# Fitting a nanobody to a charged helical face of a DUF4406 protein

This site on a DUF4406 domain-containing protein from Bacillota posed a mixed chemical problem. A small hydrophobic patch on a helix lay among acidic and basic side chains, next to a stretch rich in tyrosine and proline. A binder had to cover the nonpolar surface without burying the surrounding charges unpaired. All structures and outcomes here were computed with a structural model, so they are plausible but untested by experiment.

Target sequence: MKKLFISCPMKDKSNAEIIETRNTILERVKLATGEDDLELIDSFFQGAPHDATPLWFLGKSLELLSTADIVAFGPDWDKYRGCKMEHECAKKYGFKILLPEDYYPHCCG

Starting nanobody: EVQLVESGGGLVQTGDSLRLSCAASGSNIIYELMAWFRQAPGKQRELVARVLDRDHAYYADFAKVRFTISRDTAKQTVYLQMSSLRPEDTAVYYCAVAIGSTRYWGQGTQVTVSS

Folding the sequences together gives this model.
């Protein structure tokens, strides 16, 4: 079973909206790559310190990214510092990357 | 209701060309990510080509030179033009689309390439 790490801004989304967005990206990436046995890497950070910093969360996110077979970036990823840092790491360490132009339609139908 | 119907398959000889068609029904699905897959007997289904709403196409390595994916939005149809066919291209070819968190598949069309 191959693993997908998603780097996507979730600003102002409810938990239900986050889950739907992640599942939507998952199914599109399956189609775009032909990987039917692809599963999401869980990005919930259990045990975060009360005073956890954005850098602490980035560190945990990079630990999860390191286990991925595919790394996909959501719309507007390049407007957010955390997503950009994850992208630089995925690129420099040779991960298979999908950008929104590979799988996410921009047309509002 | 989303429906995909493939057509254009058949028995051909090595070196022949075929054009597969995927007729899509349902609101605005032709603007979604659409793909052709194939499955040979005893093998796993594999991606052949995909296209996004601006004719941004990607091809598997075996398809890059010989196959072309295209879209006709007026006809709500995606095509796979196959040329220089070989016996190893023998497979059932499937059309697929991803909408929301669901992938939809056609029934497939058989392509058989004889020596």
């Amino acid at each position: 079973m191959k693993k997908l790490f998603i780097s996507c801004p979730m600003k102002d989304k409810s938990n239900a909206e986050i889950i739907e967005t992640r599942n939507t990206i998952l199914e599109r990436v399956k189609l775009a790559t032909g990987e039917d046995d692809l599963e999401l890497i869980d990005s919930f950070f259990q045990g975060a310190p009360h005073d956890a910093t954005p850098l602490w969360f980035l560190g945990k996110s990079l630990e999860l990214l390191s286990t991925a077979d595919i790394v996909a970036f959501g719309p507007d990823w390049d407007k957010y510092r955390g997503c950009k840092m994850e992208h630089e790491c995925a690129k420099k360490y040779g991960f298979k990357i999908l950008l929104p132009e590979d799988y996410y339609p921009h047309c509002c139908g | 209701e989303v429906q995909l119907v493939e057509s254009g398959g058949g028995l051909v000889q090595t070196g022949d060309s075929l054009r597969l068609s995927c007729a899509a029904s349902g609101s605005n699905i032709i603007y979604e990510l659409m793909a052709w897959f194939r499955q040979a007997p005893g093998k796993q289904r594999e991606l052949v080509a995909r296209v996004l709403d601006r004719d941004h196409a990607y091809y598997a390595d075996f398809a890059k030179v010989r196959f072309t994916i295209s879209r006709d939005t007026a006809k709500q149809t995606v095509y796979l033009q196959m040329s220089s066919l070989r016996p190893e291209d023998t497979a059932v070819y499937y059309c697929a689309v991803a909408i929301g968190s669901t992938r939809y598949w056609g029934q497939g069309t058989q392509v058989t390439v004889s020596s």

Numbering runs sequentially along each chain, without an antibody scheme. At the start, binder L33, A35, F37 and A98 surrounded target L31. Binder E32 formed a salt bridge with target R28, and binder R103 paired with target E27 and D36. Each mutant was made from the incumbent, the best nanobody so far, and compared with it.

## 1. A35I, L52Y, S101G

With A35I, L52Y and S101G, computed binding went down sharply. Binder A35 in CDR1 had rested against target L31, L52 in CDR2 against target E101 through P105, and S101 in CDR3 against target N23. The mutant could not be placed reliably. The larger isoleucine or tyrosine may have crowded the interface, but their effects were not separated.

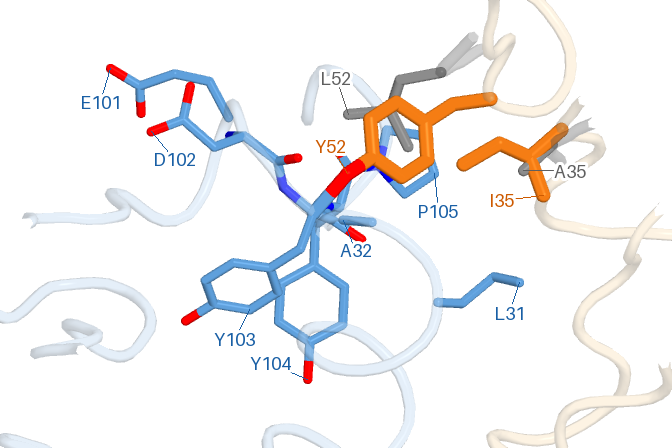
L52Y and A35I near target L31 and E101 through P105, with old side chains gray, new ones orange and target residues blue. The close-ups each come from a single predicted structure, whose polar contacts are dashed; the text goes by what most predictions agree on, which may be fewer bonds.

## 2. R50N, D53Y, S101T

The mutant carrying R50N, D53Y and S101T scored below the incumbent. In CDR2, R50 had hydrogen-bonded to the backbone of target A32 and D102, whereas the shorter asparagine reached only A32. Binder position 53 traded target P105 for H106, and T101 kept the contact with target N23. Binder L47 gained target G34, but L33 lost target R28 and L52 lost target P105. Giving up arginine's reach was one plausible cost.

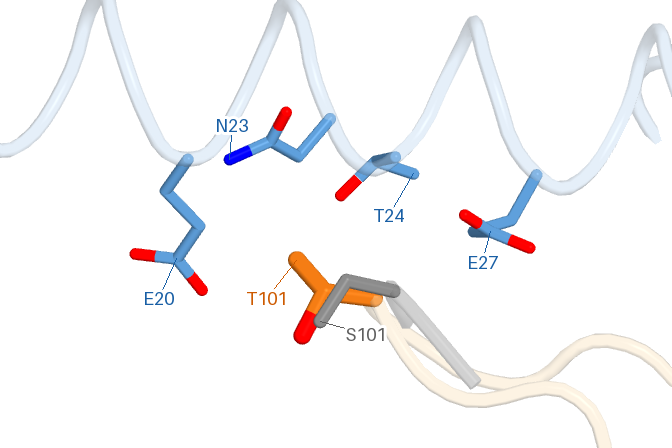
S101T beside target E20, N23, T24 and E27.

## 3. A98V, G100S, R103V

A98V, G100S and R103V, all in CDR3, greatly decreased predicted affinity. Binder A98 had sat against target R28 and L31, with G100 just brushing the helix. Binder R103 had lain along target K30 and L31 while pairing with E27 and D36. No dependable complex emerged. Valine could not make those salt bridges, and added bulk at 98 or 100 may have pushed the loop away.

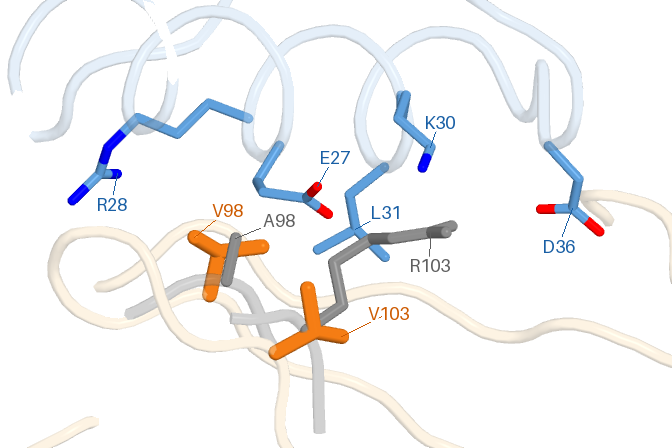
R103V and A98V with target E27, R28, K30, L31 and D36.

## 4. R50Y, L52A, S101R

After R50Y, L52A and S101R, the nanobody scored far below the incumbent, and its position on the target was uncertain. The mutations removed the arginine that held the target backbone, shortened the leucine covering target E101 through P105, and put a long cation where serine had met target N23. A weakened CDR2 grip was a likely contributor.

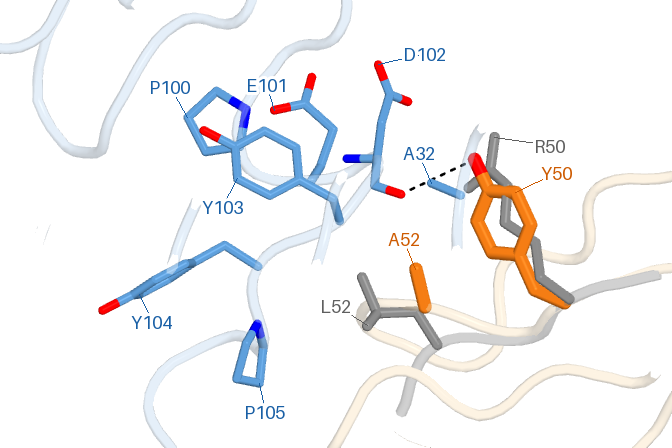
L52A and R50Y with target A32 and P100 through P105.

## 5. H56S, S101T, T102S

H56S, S101T and T102S increased predicted affinity, and this mutant became the incumbent. Binder T101 still leaned on target N23, while S56 only grazed target E101 and S102 grazed target E27. The clearest gain was a backbone hydrogen bond from unchanged binder G100 to target R28. Threonine's branched side chain may have steadied CDR3, although S101T had also been part of the unsuccessful second mutant.

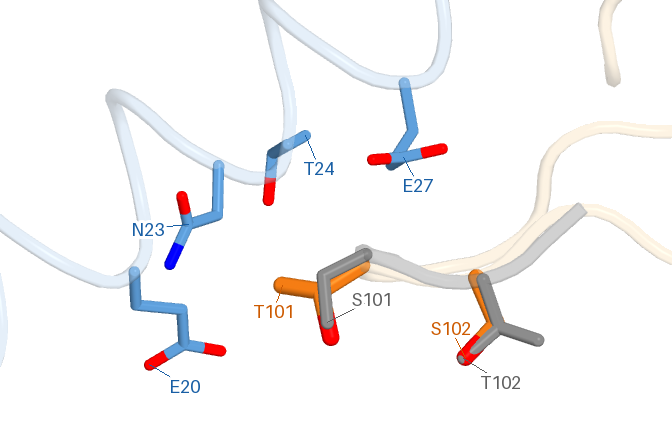
S101T and T102S alongside target E20, N23, T24 and E27.

## 6. Y31H, D53S, I99Y

Computed binding went down with Y31H, D53S and I99Y. Before and after, binder position 31 only skimmed target P105, as position 99 did target R28. Binder S53 came faintly into contact with target P105 and H106. These marginal contacts did not explain the loss.

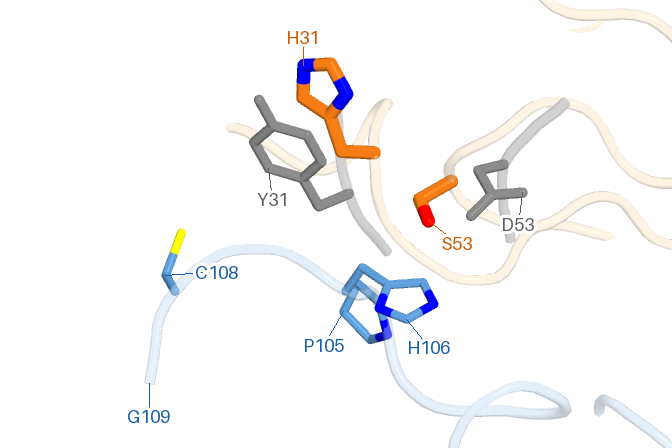
D53S and Y31H near target P105 and H106.

## 7. D53N, S56R, T101S

The combination of D53N, S56R and T101S scored below the incumbent. It nevertheless gained hydrogen bonds, from binder N53 to the backbone of target H106, R56 to the backbone of target E101, and S101 to target E20. Binder L52 also picked up target D102. However, the bond between binder G100 and target R28 disappeared, and it may have been worth more than polar contacts at the rim, where water competes readily.

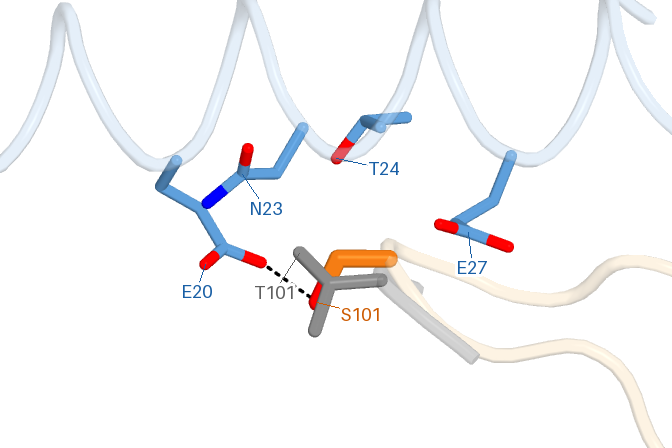
T101S with target E20, N23, T24 and E27.

## 8. Y31N, G100D, T101S

Predicted affinity decreased with Y31N, G100D and T101S. Binder N31 remained marginal at target P105, and S101 again hydrogen-bonded to target E20. Despite its complementary charge, binder D100 formed no salt bridge with target R28, and the backbone bond made by glycine was lost. Glycine may have permitted a loop shape that aspartate resisted.

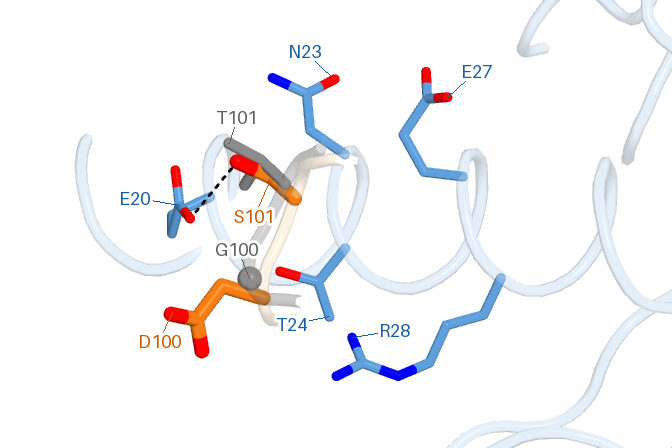
T101S and G100D beside target E20, N23, T24 and R28.

## 9. V97F, A98V, T101H

V97F, A98V and T101H sent computed binding down steeply, leaving no trustworthy binding geometry. Each enlarged a CDR3 residue near the helix: V97 had lightly touched target L31, A98 had fitted against target R28 and L31, and T101 against target N23. A98V had now appeared in two heavy losses, suggesting limited room there, though it was never tested alone.

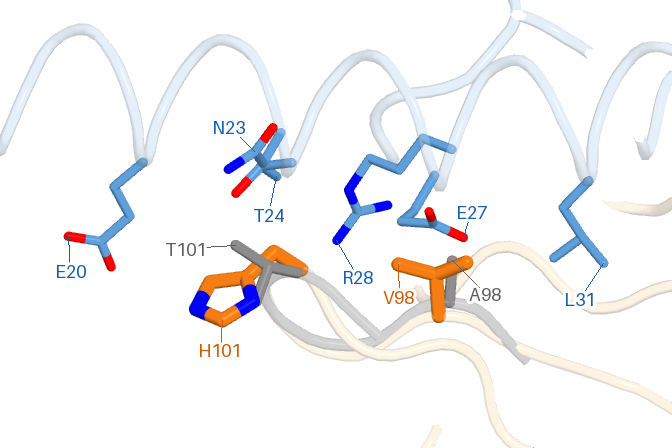
T101H and A98V with target N23, R28 and L31.

## 10. A35G, D53S, A57I

With A35G, D53S and A57I, the mutant scored above the incumbent and replaced it. Removing the methyl group at binder position 35 reduced its contact with target L31 to a light touch. Positions 53 and 57 in CDR2 had no consistent target partner before or after. The contacts at these positions did not account for the gain, though glycine may have given neighbouring side chains room to settle.

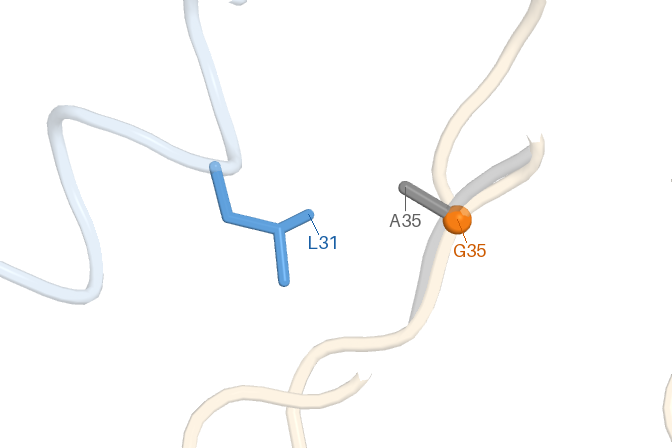
A35G next to target L31.

## 11. E32S, L33K, G100Q

E32S, L33K and G100Q caused a large decrease in predicted affinity. In the incumbent, binder E32, L33 and G100 all engaged target R28, and L33 also covered target L31, A32 and Y103. The mutant had no well-defined placement. Removing the acid and putting lysine on a nonpolar patch beside an arginine probably spoiled both charge pairing and packing.

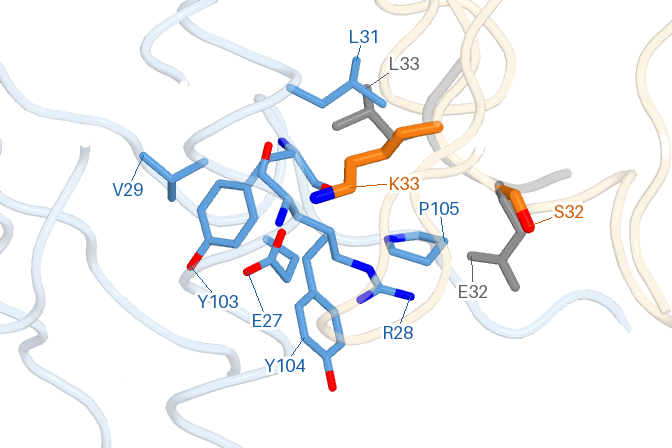
L33K and E32S, laid onto the earlier design's pose, near target R28, L31 and Y103.

## 12. L33F, S56P, T101S

The mutant with L33F, S56P and T101S scored far below the incumbent, and its contacts could not be assigned with confidence. Phenylalanine preserved hydrophobicity but may have been too large for leucine's place among target R28, L31, A32 and Y103. Binder S56 by then hydrogen-bonded to the backbone of target E101, and proline offered no donor to replace it. T101S also trimmed the side chain facing target N23.

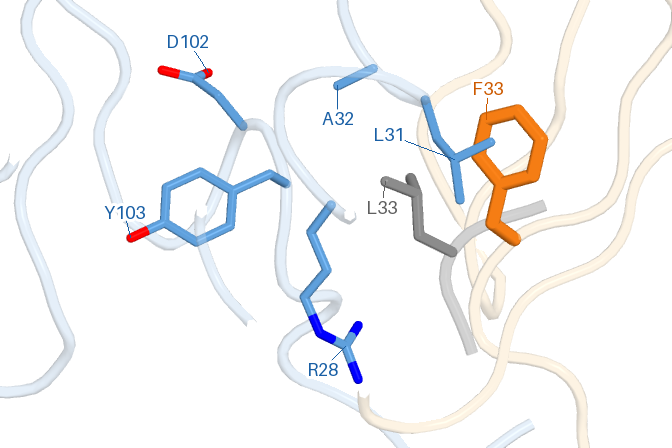
L33F among target R28, L31, A32, D102 and Y103.

## 13. Y31I, I99M, G100K

Computed binding went far down after Y31I, I99M and G100K, and no convincing pose was found. Binder Y31 and I99 had made only glancing contacts, with target P105 and R28 respectively. G100K was the likelier culprit, since it put a long, positive side chain where glycine had bonded to the positive target R28.

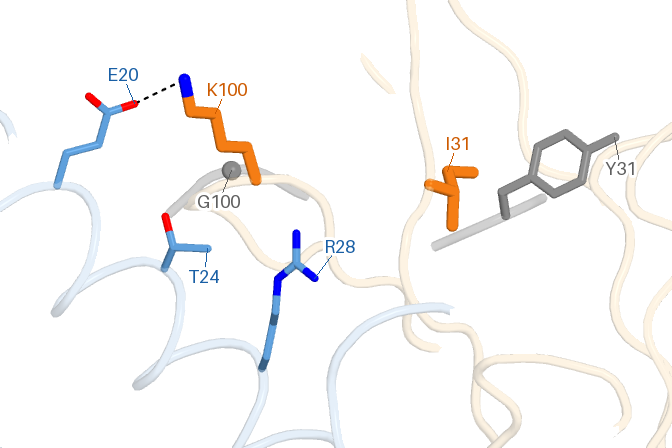
G100K and Y31I, shown with target E20, T24 and R28.

## 14. E32I, S56L, S102K

E32I, S56L and S102K decreased predicted affinity severely, leaving the binding mode unresolved. Nonpolar side chains replaced binder E32, the salt-bridge partner of target R28, and binder S56, which had bonded to the backbone of target E101. Binder S102 had scarcely met target E27. Both mutants lacking E32 lost heavily, consistent with an important charge pair.

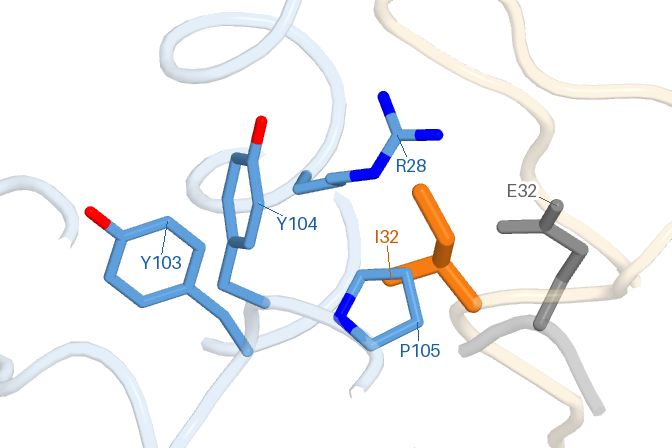
E32I, overlaid on the earlier design's pose, with target R28, Y103, Y104 and P105.

## 15. I29V, I30S, Y31H

With I29V, I30S and Y31H in CDR1, computed binding went up, and all three were carried forward. Binder H31 settled against target C107, whereas tyrosine had only brushed target P105. Binder positions 29 and 30 still made no lasting contact. Because Y31H had not produced this packing in the sixth mutant, the smaller neighbours or other intervening mutations may have helped position the ring.

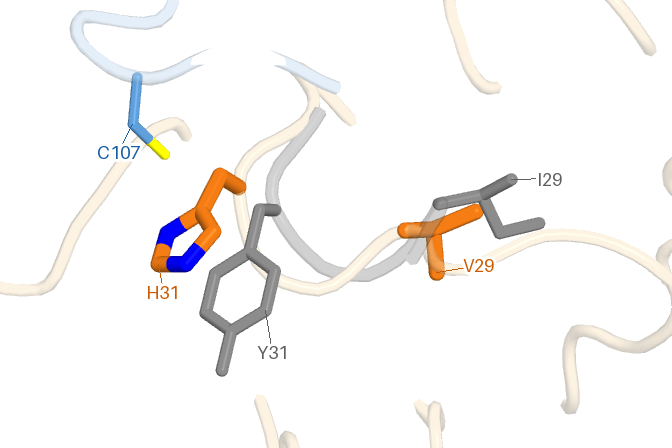
Y31H and I29V, shown with target C107.

## 16. R50K, Y58N, S102N

R50K, Y58N and S102N gave a mutant that scored below the incumbent. Binder K50 still touched target A32 and bonded to the backbone of target D102, but lost the hydrogen bond to A32. Binder position 58 stayed out of steady contact, and 102 stayed marginal at target E27. Lysine kept the charge, so arginine's broad guanidinium group may have been what mattered.

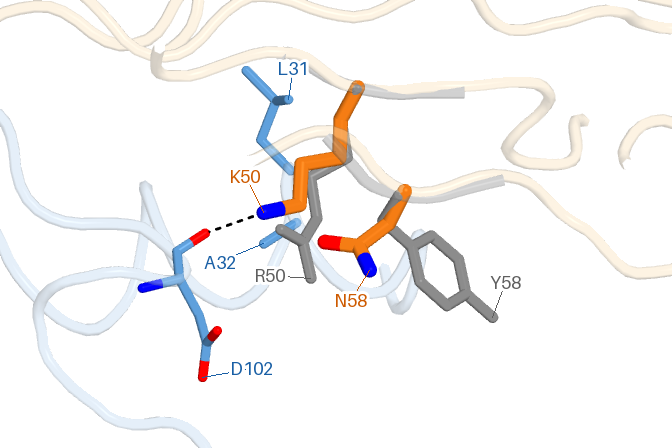
R50K and Y58N with target L31, A32 and D102.

## What this target wants from a binder

The best design was the fifteenth mutant, which scored far above the start and had a confidently predicted interface. It carried I29V, I30S, Y31H, A35G, D53S, H56S, A57I, S101T and T102S.

Final sequence: EVQLVESGGGLVQTGDSLRLSCAASGSNVSHELMGWFRQAPGKQRELVARVLSRDSIYYADFAKVRFTISRDTAKQTVYLQMSSLRPEDTAVYYCAVAIGTSRYWGQGTQVTVSS

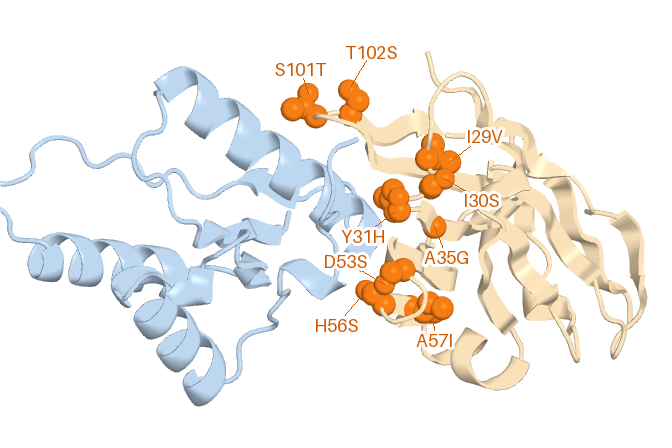
The whole final complex, with the target pale blue, the binder pale orange and side chains that differ from the start as orange spheres.

The predictions favored keeping the central contacts and adjusting their surroundings. Target L31 was covered by nonpolar binder L33, F37 and A96. Target R28 was met by an acid at binder position 32, a small alanine at 98 and the backbone of G100. Binder R50 spanned the backbone of target A32 and D102, and binder L52 lay on target Y103 through P105. Binder R103 paired with target E27 and D36, with framework R45 also reaching D36.

At the edges, the favored design placed binder H31 on target C107, S56 by the backbone of target E101, and T101 on target N23, while keeping binder position 35 small.

The predictions disfavored mutants that replaced binder E32, L33, R50, L52 or R103, enlarged A98, or added any side chain at G100. Extra hydrogen bonds at the rim did not ensure a gain. Since mutations always came in groups, each of these preferences remained an inference about its position.